The target is a DUF6883 domain-containing protein from Methylobacterium, and the sequence considered here may represent a single domain of it. Its binding site combines a β-strand with a neighbouring helical surface and the surrounding loops.

Target sequence: MSPPDWPRSWSLDPRKIDGYLLDEFHIEGGPKARFFKRFGFHLGDPLSLSSALLGHPTETSYIGETVSARGDVKLIFEGPILSPDGRNPHIRTVWRSDATGHAHFVTAVPMT

Starting sequence of the 80-residue minibinder: MKEMRILVEPTQLKDKKGKERIMYIVFYKIEGEKNIYASRINTKYALEEYLKELREIGKEYGVEEKNVKIKYEFKIKFYN

Predicted structure:
């Protein structure tokens, strides 16, 4: 079952990859960076994490949406991310859906 | 002189009902800029429109049409 307004396109800010999710020294993102590095993602190939995150939202991983007080829609996905080491850990990804059919990456949260 | 490099990865996606769909992972980089942007586009029609948009972005950076280089690498992925 897909969300009612399944986005046509999805994007990531590259700075969230190398400046947050793979930055072990980021005050808030450090534990997430250590998680992703444990499963084979690394700063020498940041595009692999970008590709894996972009592929994570599927009809199978969709668990629902939230709507903020301002009407911002966030789509929530949970399931395995395809990792370089093949262990494919379970994560949650969150995407902001805009009114034009595009989704923008918000965050990823380890679920293991 | 200044290039824009676009990598399109057509990626096969199998949904919960076993229906096969294709999605497009698109990376782009403009020579002289550090960032490599990544997007997922769900249909071929939307991909063609996105590529037109990327050419316009390239023009804003001084990239001529002939210096926009597009490469395709087909991928197969199965999501449960």
């Amino acid at each position: 079952m897909s969300p009612p307004d399944w986005p046509r396109s999805w994007s990531l800010d590259p700075r969230k990859i190398d400046g947050y999710l793979l930055d072990e020294f980021h005050i808030e993102g450090g534990p997430k960076a250590r998680f992703f590095k444990r499963f084979g993602f690394h700063l020498g190939d940041p595009l692999s994490l970008s590709s894996a995150l972009l592929g994570h939202p599927t009809e199978t991983s969709y668990i629902g949406e939230t709507v903020s007080a301002r009407g911002d829609v966030k789509l929530i996905f949970e399931g395995p991310i395809l990792s370089p080491d093949g262990r494919n850990p379970h994560i949650r990804t969150v995407w902001r859906s805009d009114a034009t059919g595009h989704a923008h990456f918000v965050t990823a949260v380890p679920m293991t | 002189m200044k290039e824009m490099r676009i990598l399109v990865e057509p990626t096969q996606l199998k949904d919960k009902k076993g229906k096969e769909r294709i999605m497009y992972i698109v990376f782009y980089k403009i020579e002289g800029e550090k960032n490599i942007y990544a997007s997922r586009i769900n249909t071929k029609y939307a991909l063609e429109e996105y590529l037109k948009e990327l050419r316009e972005i390239g023009k804003e950076y001084g990239v001529e049409e002939k210096n926009v280089k597009i490469k395709y690498e087909f991928k197969i992925k199965f999501y449960n």

All structures and changes in binding described here are computational predictions, not experimental observations.

The binder's third strand pairs with the target strand running from Ser9 to Leu12, while its second strand rests against Leu47 and Leu54 of the target helix. Its C-terminal segment reaches target Ser51, Thr58 and Leu82. Each step is compared with the baseline, meaning the best design up to that point, and every mutation is in the binder.

The first step, p.Asn35Asp, alters a loop residue that lies against target Pro14. In silico, the mutation should raise affinity for the target, and it enters the baseline. Asp35 keeps the same proline contact, so packing does not explain the gain. Its negative charge may suit the nearby target Arg15.

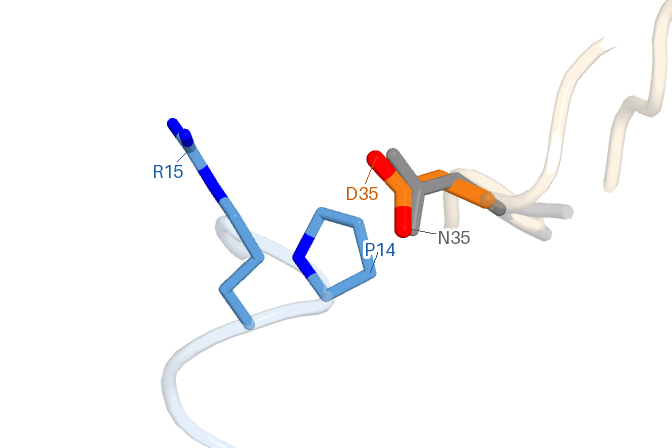
Close-up of p.Asn35Asp, with the old side chain in gray, the new one in orange, and target Pro14 and Arg15 in blue. These views use one predicted model apiece and draw its polar contacts as dashes; the text follows the consensus of the predictions, so the two can differ.

The mutation p.Tyr79Phe removes the hydroxyl from a loop tyrosine that, in this baseline, hydrogen-bonds to the backbone of target Gly55 and contacts Leu82. The predicted call is worse, and tyrosine stays. Phe79 lies against Gly55 and Leu82 without the hydrogen bond, and binder Lys77 loses its contact with Leu82. The hydroxyl probably helps to hold this segment in place.

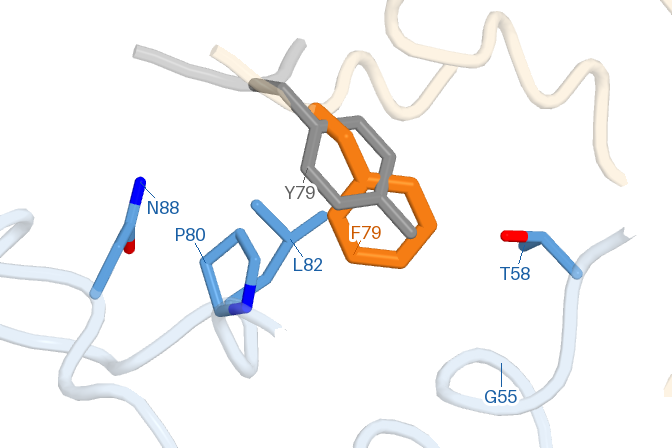
The site of p.Tyr79Phe, with target Gly55, Thr58, Pro80 and Leu82.

In the third strand, p.Ser39Val replaces a serine that only grazes target Trp10, Ser11 and Leu54. As long as it carries this mutation, the binder is expected to underperform the baseline. Val39 remains in marginal contact with those residues and with target Ser9. Although valine generally suits strands, this position may prefer a small polar side chain.

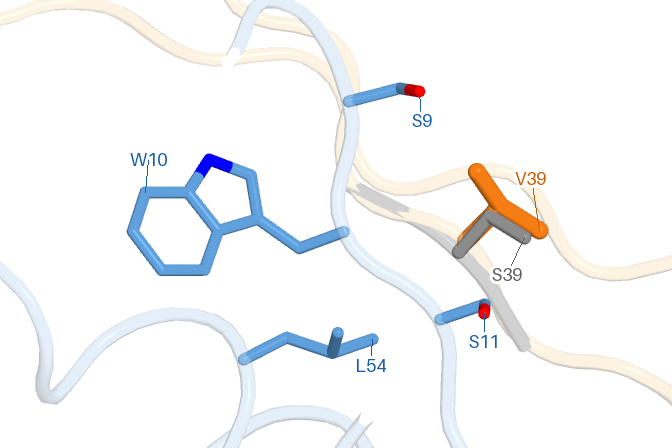
The mutation p.Ser39Val beside target Ser9, Trp10, Ser11 and Leu54.

The adjacent mutation p.Ala38Ser affects a residue whose backbone hydrogen-bonds to that of target Leu12. In silico, it should lower affinity, so alanine is retained. The backbone bond survives, which suggests a cost arising from the side chain, perhaps a hydroxyl poorly accommodated near target Leu47 and Leu54.

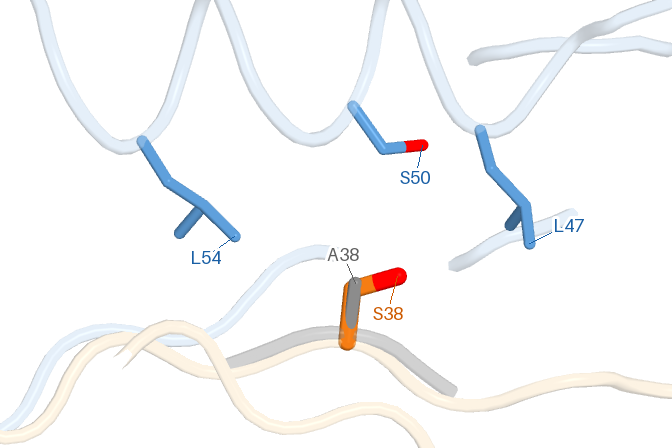
The mutation p.Ala38Ser with target Leu47, Ser50 and Leu54.

The next step combines p.Leu13Asn, p.Arg40Leu and p.Tyr79Leu. Binder Leu13, in the first strand, has no steady target contact, and Tyr79 engages target Gly55 and Leu82. Arg40, in the third strand, pairs with the backbone of target Trp10, lies against Trp10 and Leu54, and hydrogen-bonds to the backbones of Leu54 and Pro57. The computed call is far worse, and the baseline stands. The variant cannot be placed reliably on the target. Loss of the arginine's interactions is a plausible cause, but this step cannot separate the three mutations.

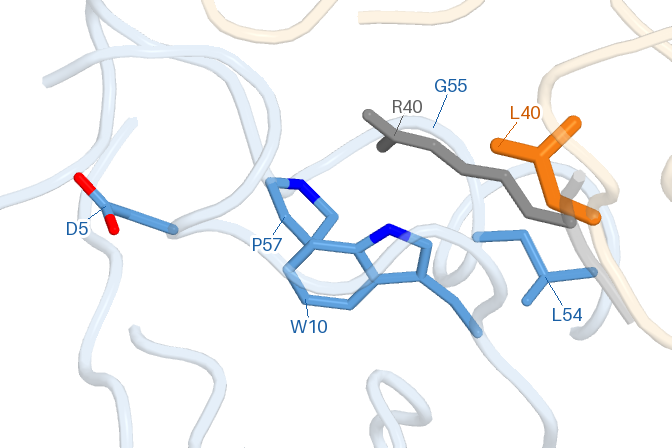
Close-up of p.Arg40Leu with target Trp10, Leu54, Gly55 and Pro57.

With p.Ser39Asn, a larger polar residue replaces the serine that skims target Trp10, Ser11 and Leu54. While this mutation is present, the binder is predicted to fall behind the baseline. Asn39 settles against target Ser11, but binder Ile25 loses contact with Leu54. Since valine also fares worse, added bulk here may disturb the surrounding fit regardless of polarity.

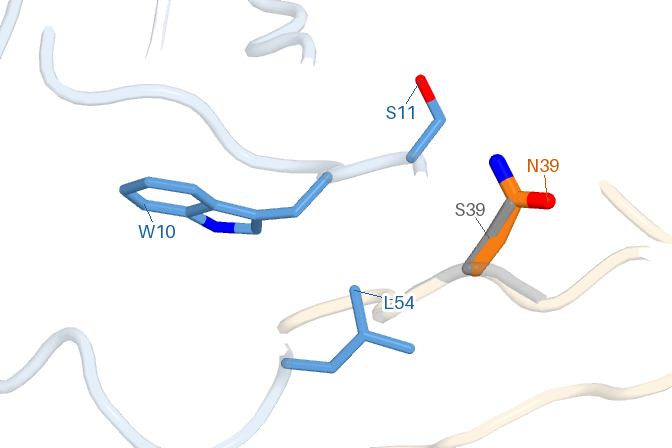
The site of p.Ser39Asn, with target Trp10, Ser11 and Leu54.

Another step joins p.Arg21Gln, p.Arg40Phe and p.Asn80Thr. Binder Arg21, in the second strand, and the terminal Asn80 merely brush target Thr58 and Asn88 respectively, whereas Arg40 spans target Trp10, Leu54 and Pro57. In silico, the combination should lower affinity sharply, and it is set aside. No dependable bound arrangement emerges. Phenylalanine cannot supply arginine's side-chain hydrogen bonds, although the other mutations may also contribute.

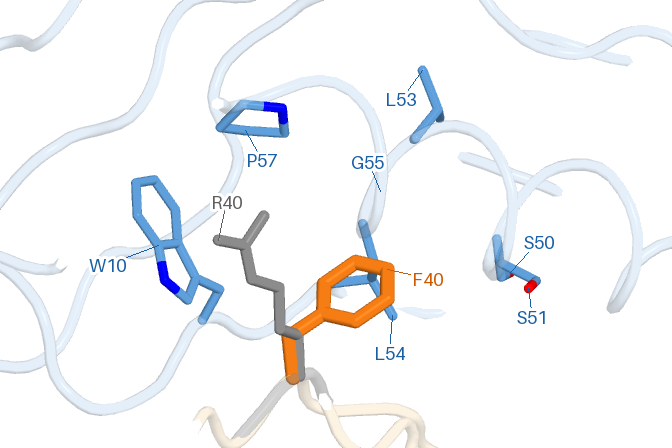
The mutation p.Arg40Phe, with the variant laid onto the earlier design's pose, near target Trp10, Leu54, Gly55 and Pro57.

The mutation p.Ile41Arg changes a third-strand residue that rests on target Ser9. The predicted call is better, and Arg41 joins Asp35 in the baseline. The arginine still contacts Ser9. Elsewhere, binder Glu9 gains a hydrogen bond to target Ser51, and binder Ile25 and Phe27 gain packing against Ser51 and Ser50 respectively. Binder Asn42 loses its backbone bond and packing with target Arg8. Removing a branched hydrophobic group from beside a polar residue may let the sheet sit more favourably against the helix.

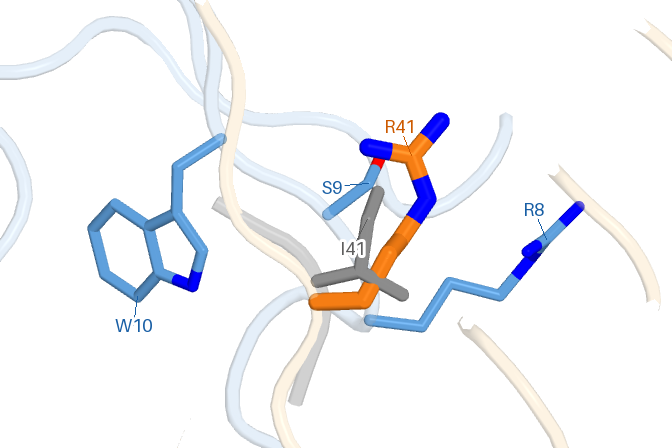
Close-up of p.Ile41Arg with target Arg8, Ser9 and Trp10.

In the fifth strand, p.Phe78Asp replaces a ring that scarcely reaches target Leu82. With this mutation included, the binder is expected to track the baseline closely, and the baseline is unchanged. Asp78 is equally peripheral, which probably explains why so different a side chain is tolerated.

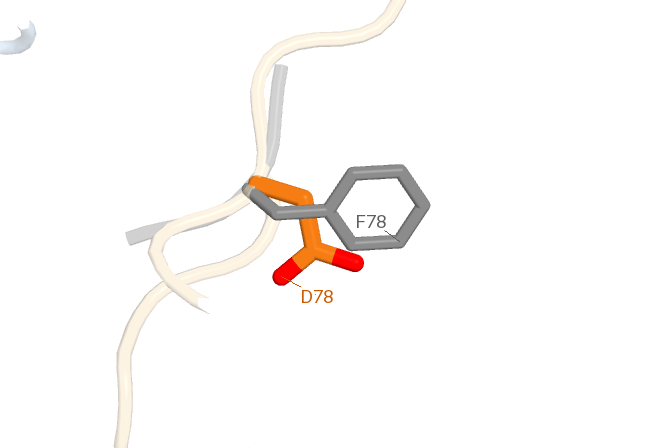
The site of p.Phe78Asp, with no target residue close enough to be drawn.

The mutation p.Arg41Ala shortens the side chain lying against target Ser9. In silico, it should not appreciably alter affinity, and Arg41 is kept. Ala41 only grazes target Arg8 and Ser9. Binder Leu13 and Lys16 gain contacts with target Thr58 and Glu59, while binder Glu9, Met23 and Phe27 lose theirs with Ser51, Gly55 and Ser50. Because alanine does about as well as arginine, the earlier gain probably owes more to removing isoleucine than to adding charge.

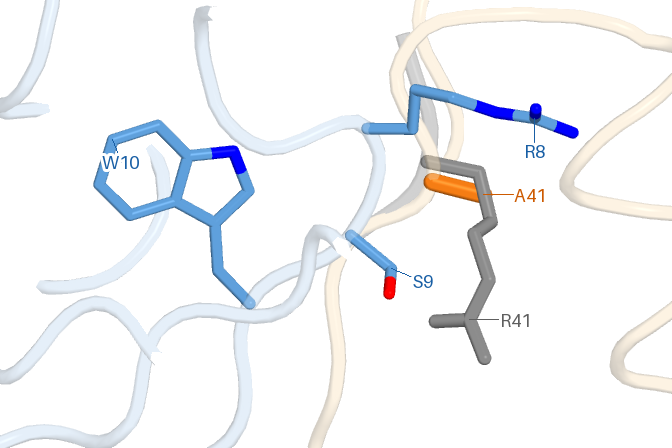
The mutation p.Arg41Ala beside target Arg8, Ser9 and Trp10.

Next, p.Arg40Gln puts a shorter, neutral side chain in place of the arginine that contacts target Trp10 and bonds to the backbones of Leu54 and Pro57. The computed call is far worse, so arginine remains. Gln40 preserves the strand pairing, the packing and the bond to Leu54, and binder Asn42 regains contact with target Arg8, but the bond to Pro57 disappears. Arginine's reach and charge therefore appear important, plausibly because backbone carbonyls at the end of a helix favour a positively charged donor.

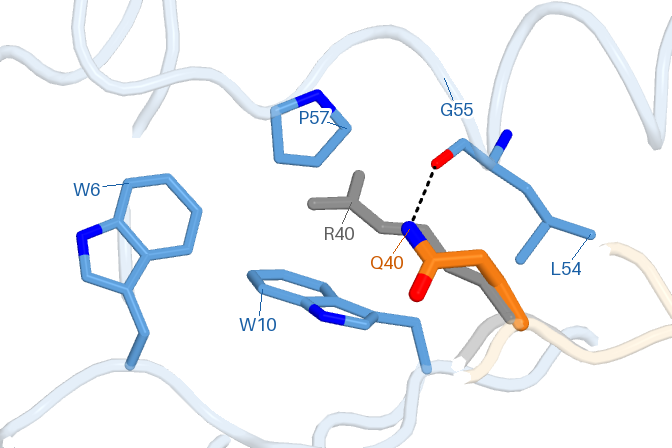
Close-up of p.Arg40Gln with target Trp6, Trp10, Leu54 and Pro57.

At the same position, p.Arg40Asp reverses the charge of the residue linking target Trp10 to Leu54 and Pro57. As long as aspartate is present, the binder is predicted to fall far below the baseline. No reliable complex is obtained. A short carboxylate cannot donate hydrogen bonds to backbone carbonyls and would probably repel them.

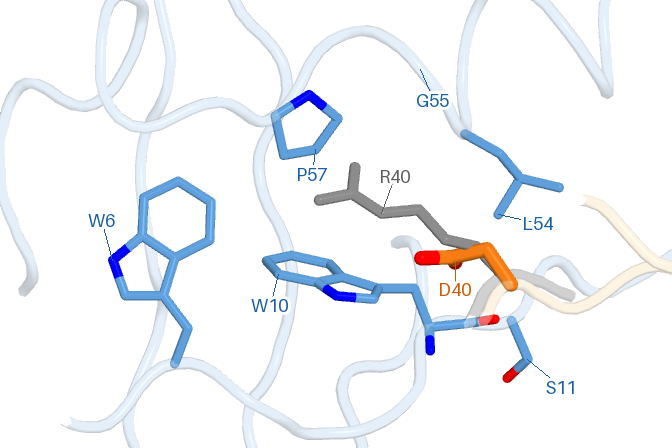
The p.Arg40Asp variant laid onto the earlier design's pose, with target Trp10, Leu54, Gly55 and Pro57.

The mutation p.Ser39Val is now applied to the baseline containing Arg41, where Ser39 sits against target Ser11. In silico, it should lower affinity, and serine is retained. Val39 makes only glancing contacts. Binder Arg41 gains a hydrogen bond to target Ser9, and binder Asn42 recovers its interactions with Arg8, but these apparently fail to offset a poorer fit at position 39.

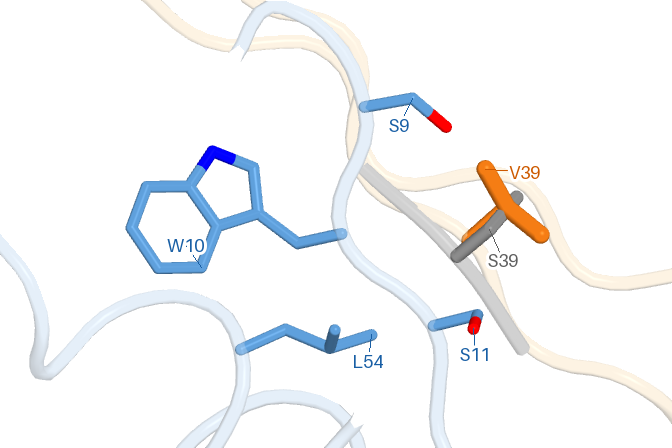
The site of p.Ser39Val, with target Ser9, Trp10, Ser11 and Leu54.

The following step combines p.Tyr45Glu, p.Lys77Ala and p.Phe78Asp. Binder Tyr45, in the helix, has no persistent target contact. In the fifth strand, Lys77 hydrogen-bonds to target Ser51 and lies against Leu82, which Phe78 just brushes. The predicted call is better, and all three mutations enter the baseline. Glu45 makes no steady contact, and Ala77 and Asp78 only skim Leu82. The new interactions lie elsewhere: binder Leu13 meets target Thr58, binder Asp15 hydrogen-bonds to Thr60, and binder Asp35 forms a salt bridge with Arg15. A shift in seating or a more negative overall charge may be responsible. Although p.Phe78Asp alone is about neutral, the gain cannot be assigned to any one mutation.

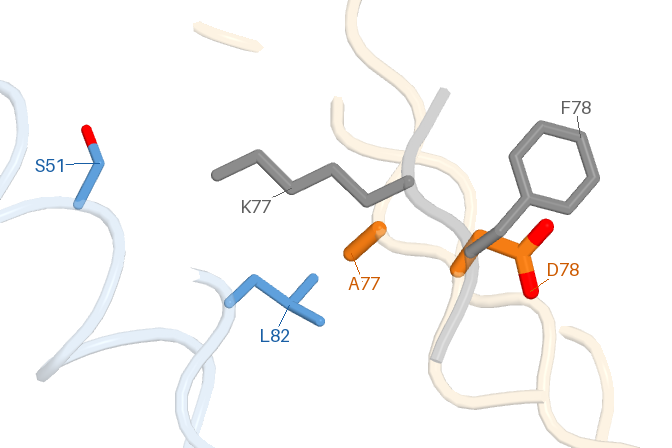
The mutations p.Lys77Ala and p.Phe78Asp with target Ser51 and Leu82.

The mutation p.Tyr79Ile replaces a tyrosine that now lies against target Pro80 and Leu82 while bonding to the Gly55 backbone. With isoleucine in place, the binder is expected to underperform the baseline. Ile79 hardly reaches Pro80, and binder Leu13 loses contact with target Thr58. The shorter, branched side chain seems to reproduce neither the packing nor the polar anchor.

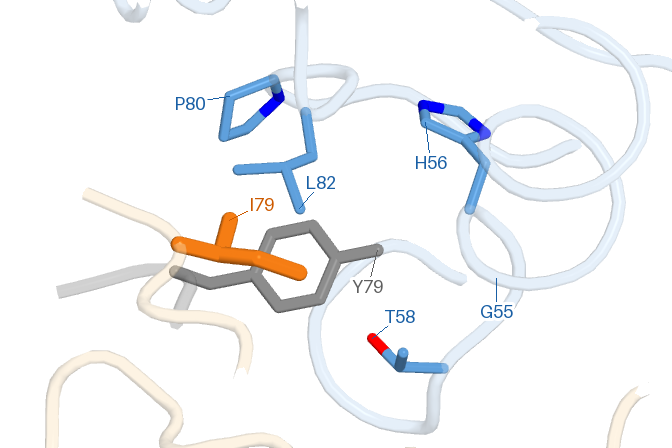
Close-up of p.Tyr79Ile with target Gly55, Thr58, Pro80 and Leu82.

With p.Ala77Phe, an aromatic ring is added to a residue in only faint contact with target Leu82. In silico, this should lower affinity, and alanine stays. Phe77 lies against target Ser51, Gly55 and Leu82, so the contacts alone do not explain the loss. The ring may crowd the helix and hinder the fit of neighbouring residues.

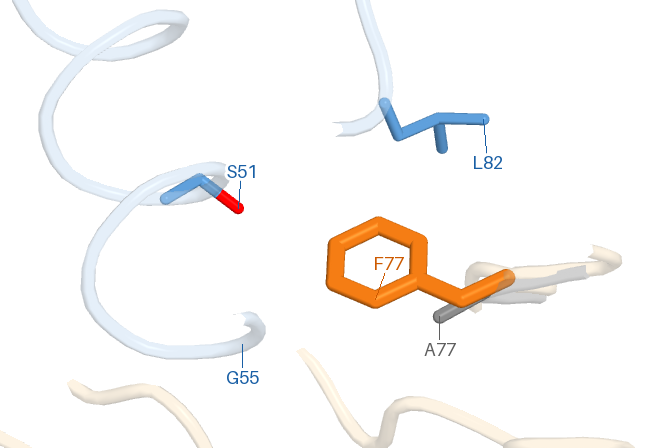
The mutation p.Ala77Phe beside target Ser51, Gly55 and Leu82.

The mutation p.Tyr79Leu, here made alone, exchanges the tyrosine engaging target Gly55, Pro80 and Leu82 for an aliphatic residue. The computed call is worse, and the baseline holds. Leu79 keeps the packing against Pro80 and Leu82 but lacks the bond to Gly55, while binder Arg21 replaces Leu13 against target Thr58. Together with the phenylalanine and isoleucine variants, this suggests that hydrophobic contact cannot substitute for the tyrosine hydroxyl.

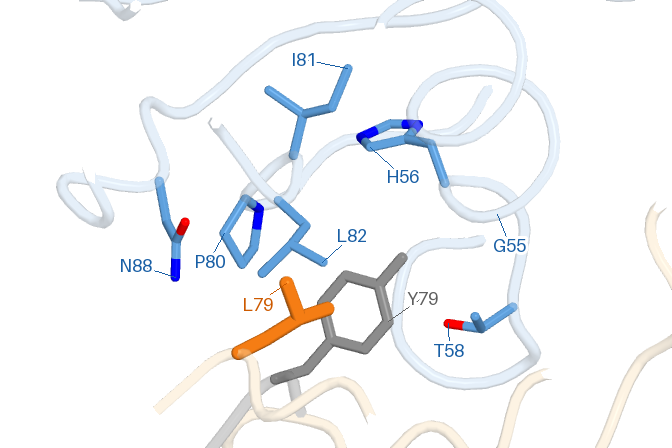
The site of p.Tyr79Leu, with target Gly55, Thr58, Pro80 and Leu82.

The neighbouring mutation p.Asp78His alters a residue at the fringe of target Leu82. As long as it is included, the binder is predicted to trail the baseline, so aspartate is kept. His78 remains peripheral, but the salt bridges from binder Arg21 to target Glu59 and from binder Asp35 to target Arg15 are lost. Binder Asp15 gives up its bond to Thr60 and approaches the like-charged Glu59, although binder Lys16 and Tyr79 gain packing against Glu59 and Gly55. The penalty appears indirect, and the local contacts do not explain why histidine is disfavoured where phenylalanine and aspartate were comparable.

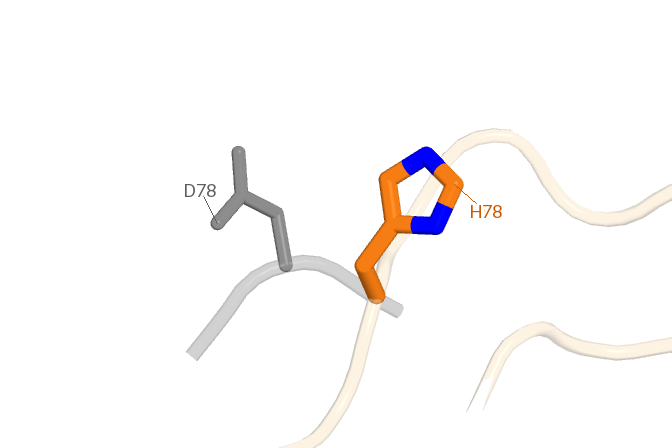
Close-up of p.Asp78His, with no target residue near enough to be drawn.

The mutation p.Arg40Trp places a large aromatic group where arginine lies against target Trp10 and Leu54 and bonds to the Leu54 and Pro57 backbones. In silico, it should lower affinity severely, and it is not carried forward. No trustworthy binding geometry results. Size alone seems insufficient, as the rigid indole offers neither arginine's charge nor its arrangement of hydrogen-bond donors.

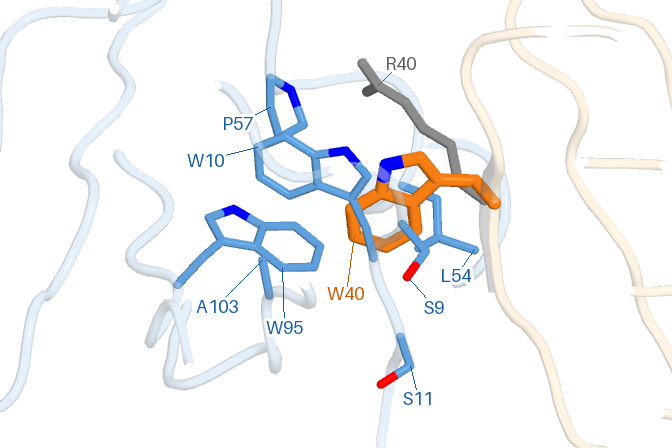
The p.Arg40Trp variant laid onto the earlier design's pose, with target Trp10, Leu54, Pro57 and Trp95.

The best design in the series carries p.Asn35Asp, p.Ile41Arg, p.Tyr45Glu, p.Lys77Ala and p.Phe78Asp. It is predicted to bind far better than the starting design, and its interface is modelled with confidence.

Final sequence: MKEMRILVEPTQLKDKKGKERIMYIVFYKIEGEKDIYASRRNTKEALEEYLKELREIGKEYGVEEKNVKIKYEFKIADYN

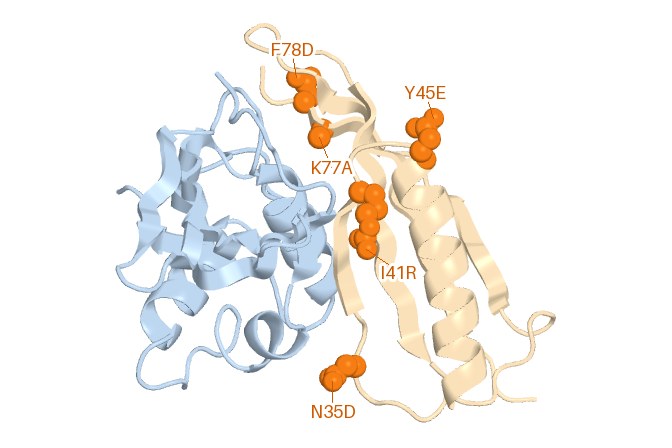
The whole final complex, with the target in pale blue, the binder in pale orange, and side chains that differ from the start as orange spheres.

Taken together, the predictions favour a binder that pairs a strand with target Trp10 and Leu12 and covers the helical surface from Leu47 to Leu54 with hydrophobic residues, here Ile25, Phe27 and Ile36. The strongest preference is for arginine at binder position 40, where a long cationic side chain lies against target Trp10 and reaches the Leu54 and Pro57 backbones. Glutamine, aspartate and tryptophan are each heavily penalised there. Binder position 79 favours tyrosine, which combines packing against target Pro80 and Leu82 with a hydrogen bond to Gly55.

Around these anchors, the predictions favour small binder residues, namely Ala38, Ser39 and Ala77, and an aspartate at position 35 facing target Arg15. Position 41 accepts arginine or alanine, while the benefit of Glu45, Ala77 and Asp78 over the starting residues is supported only as a group. The changes to avoid are a hydroxyl at position 38, added bulk at 39, isoleucine at 41, phenylalanine at 77, histidine at 78 and a purely hydrophobic residue at 79, even where they create additional contacts.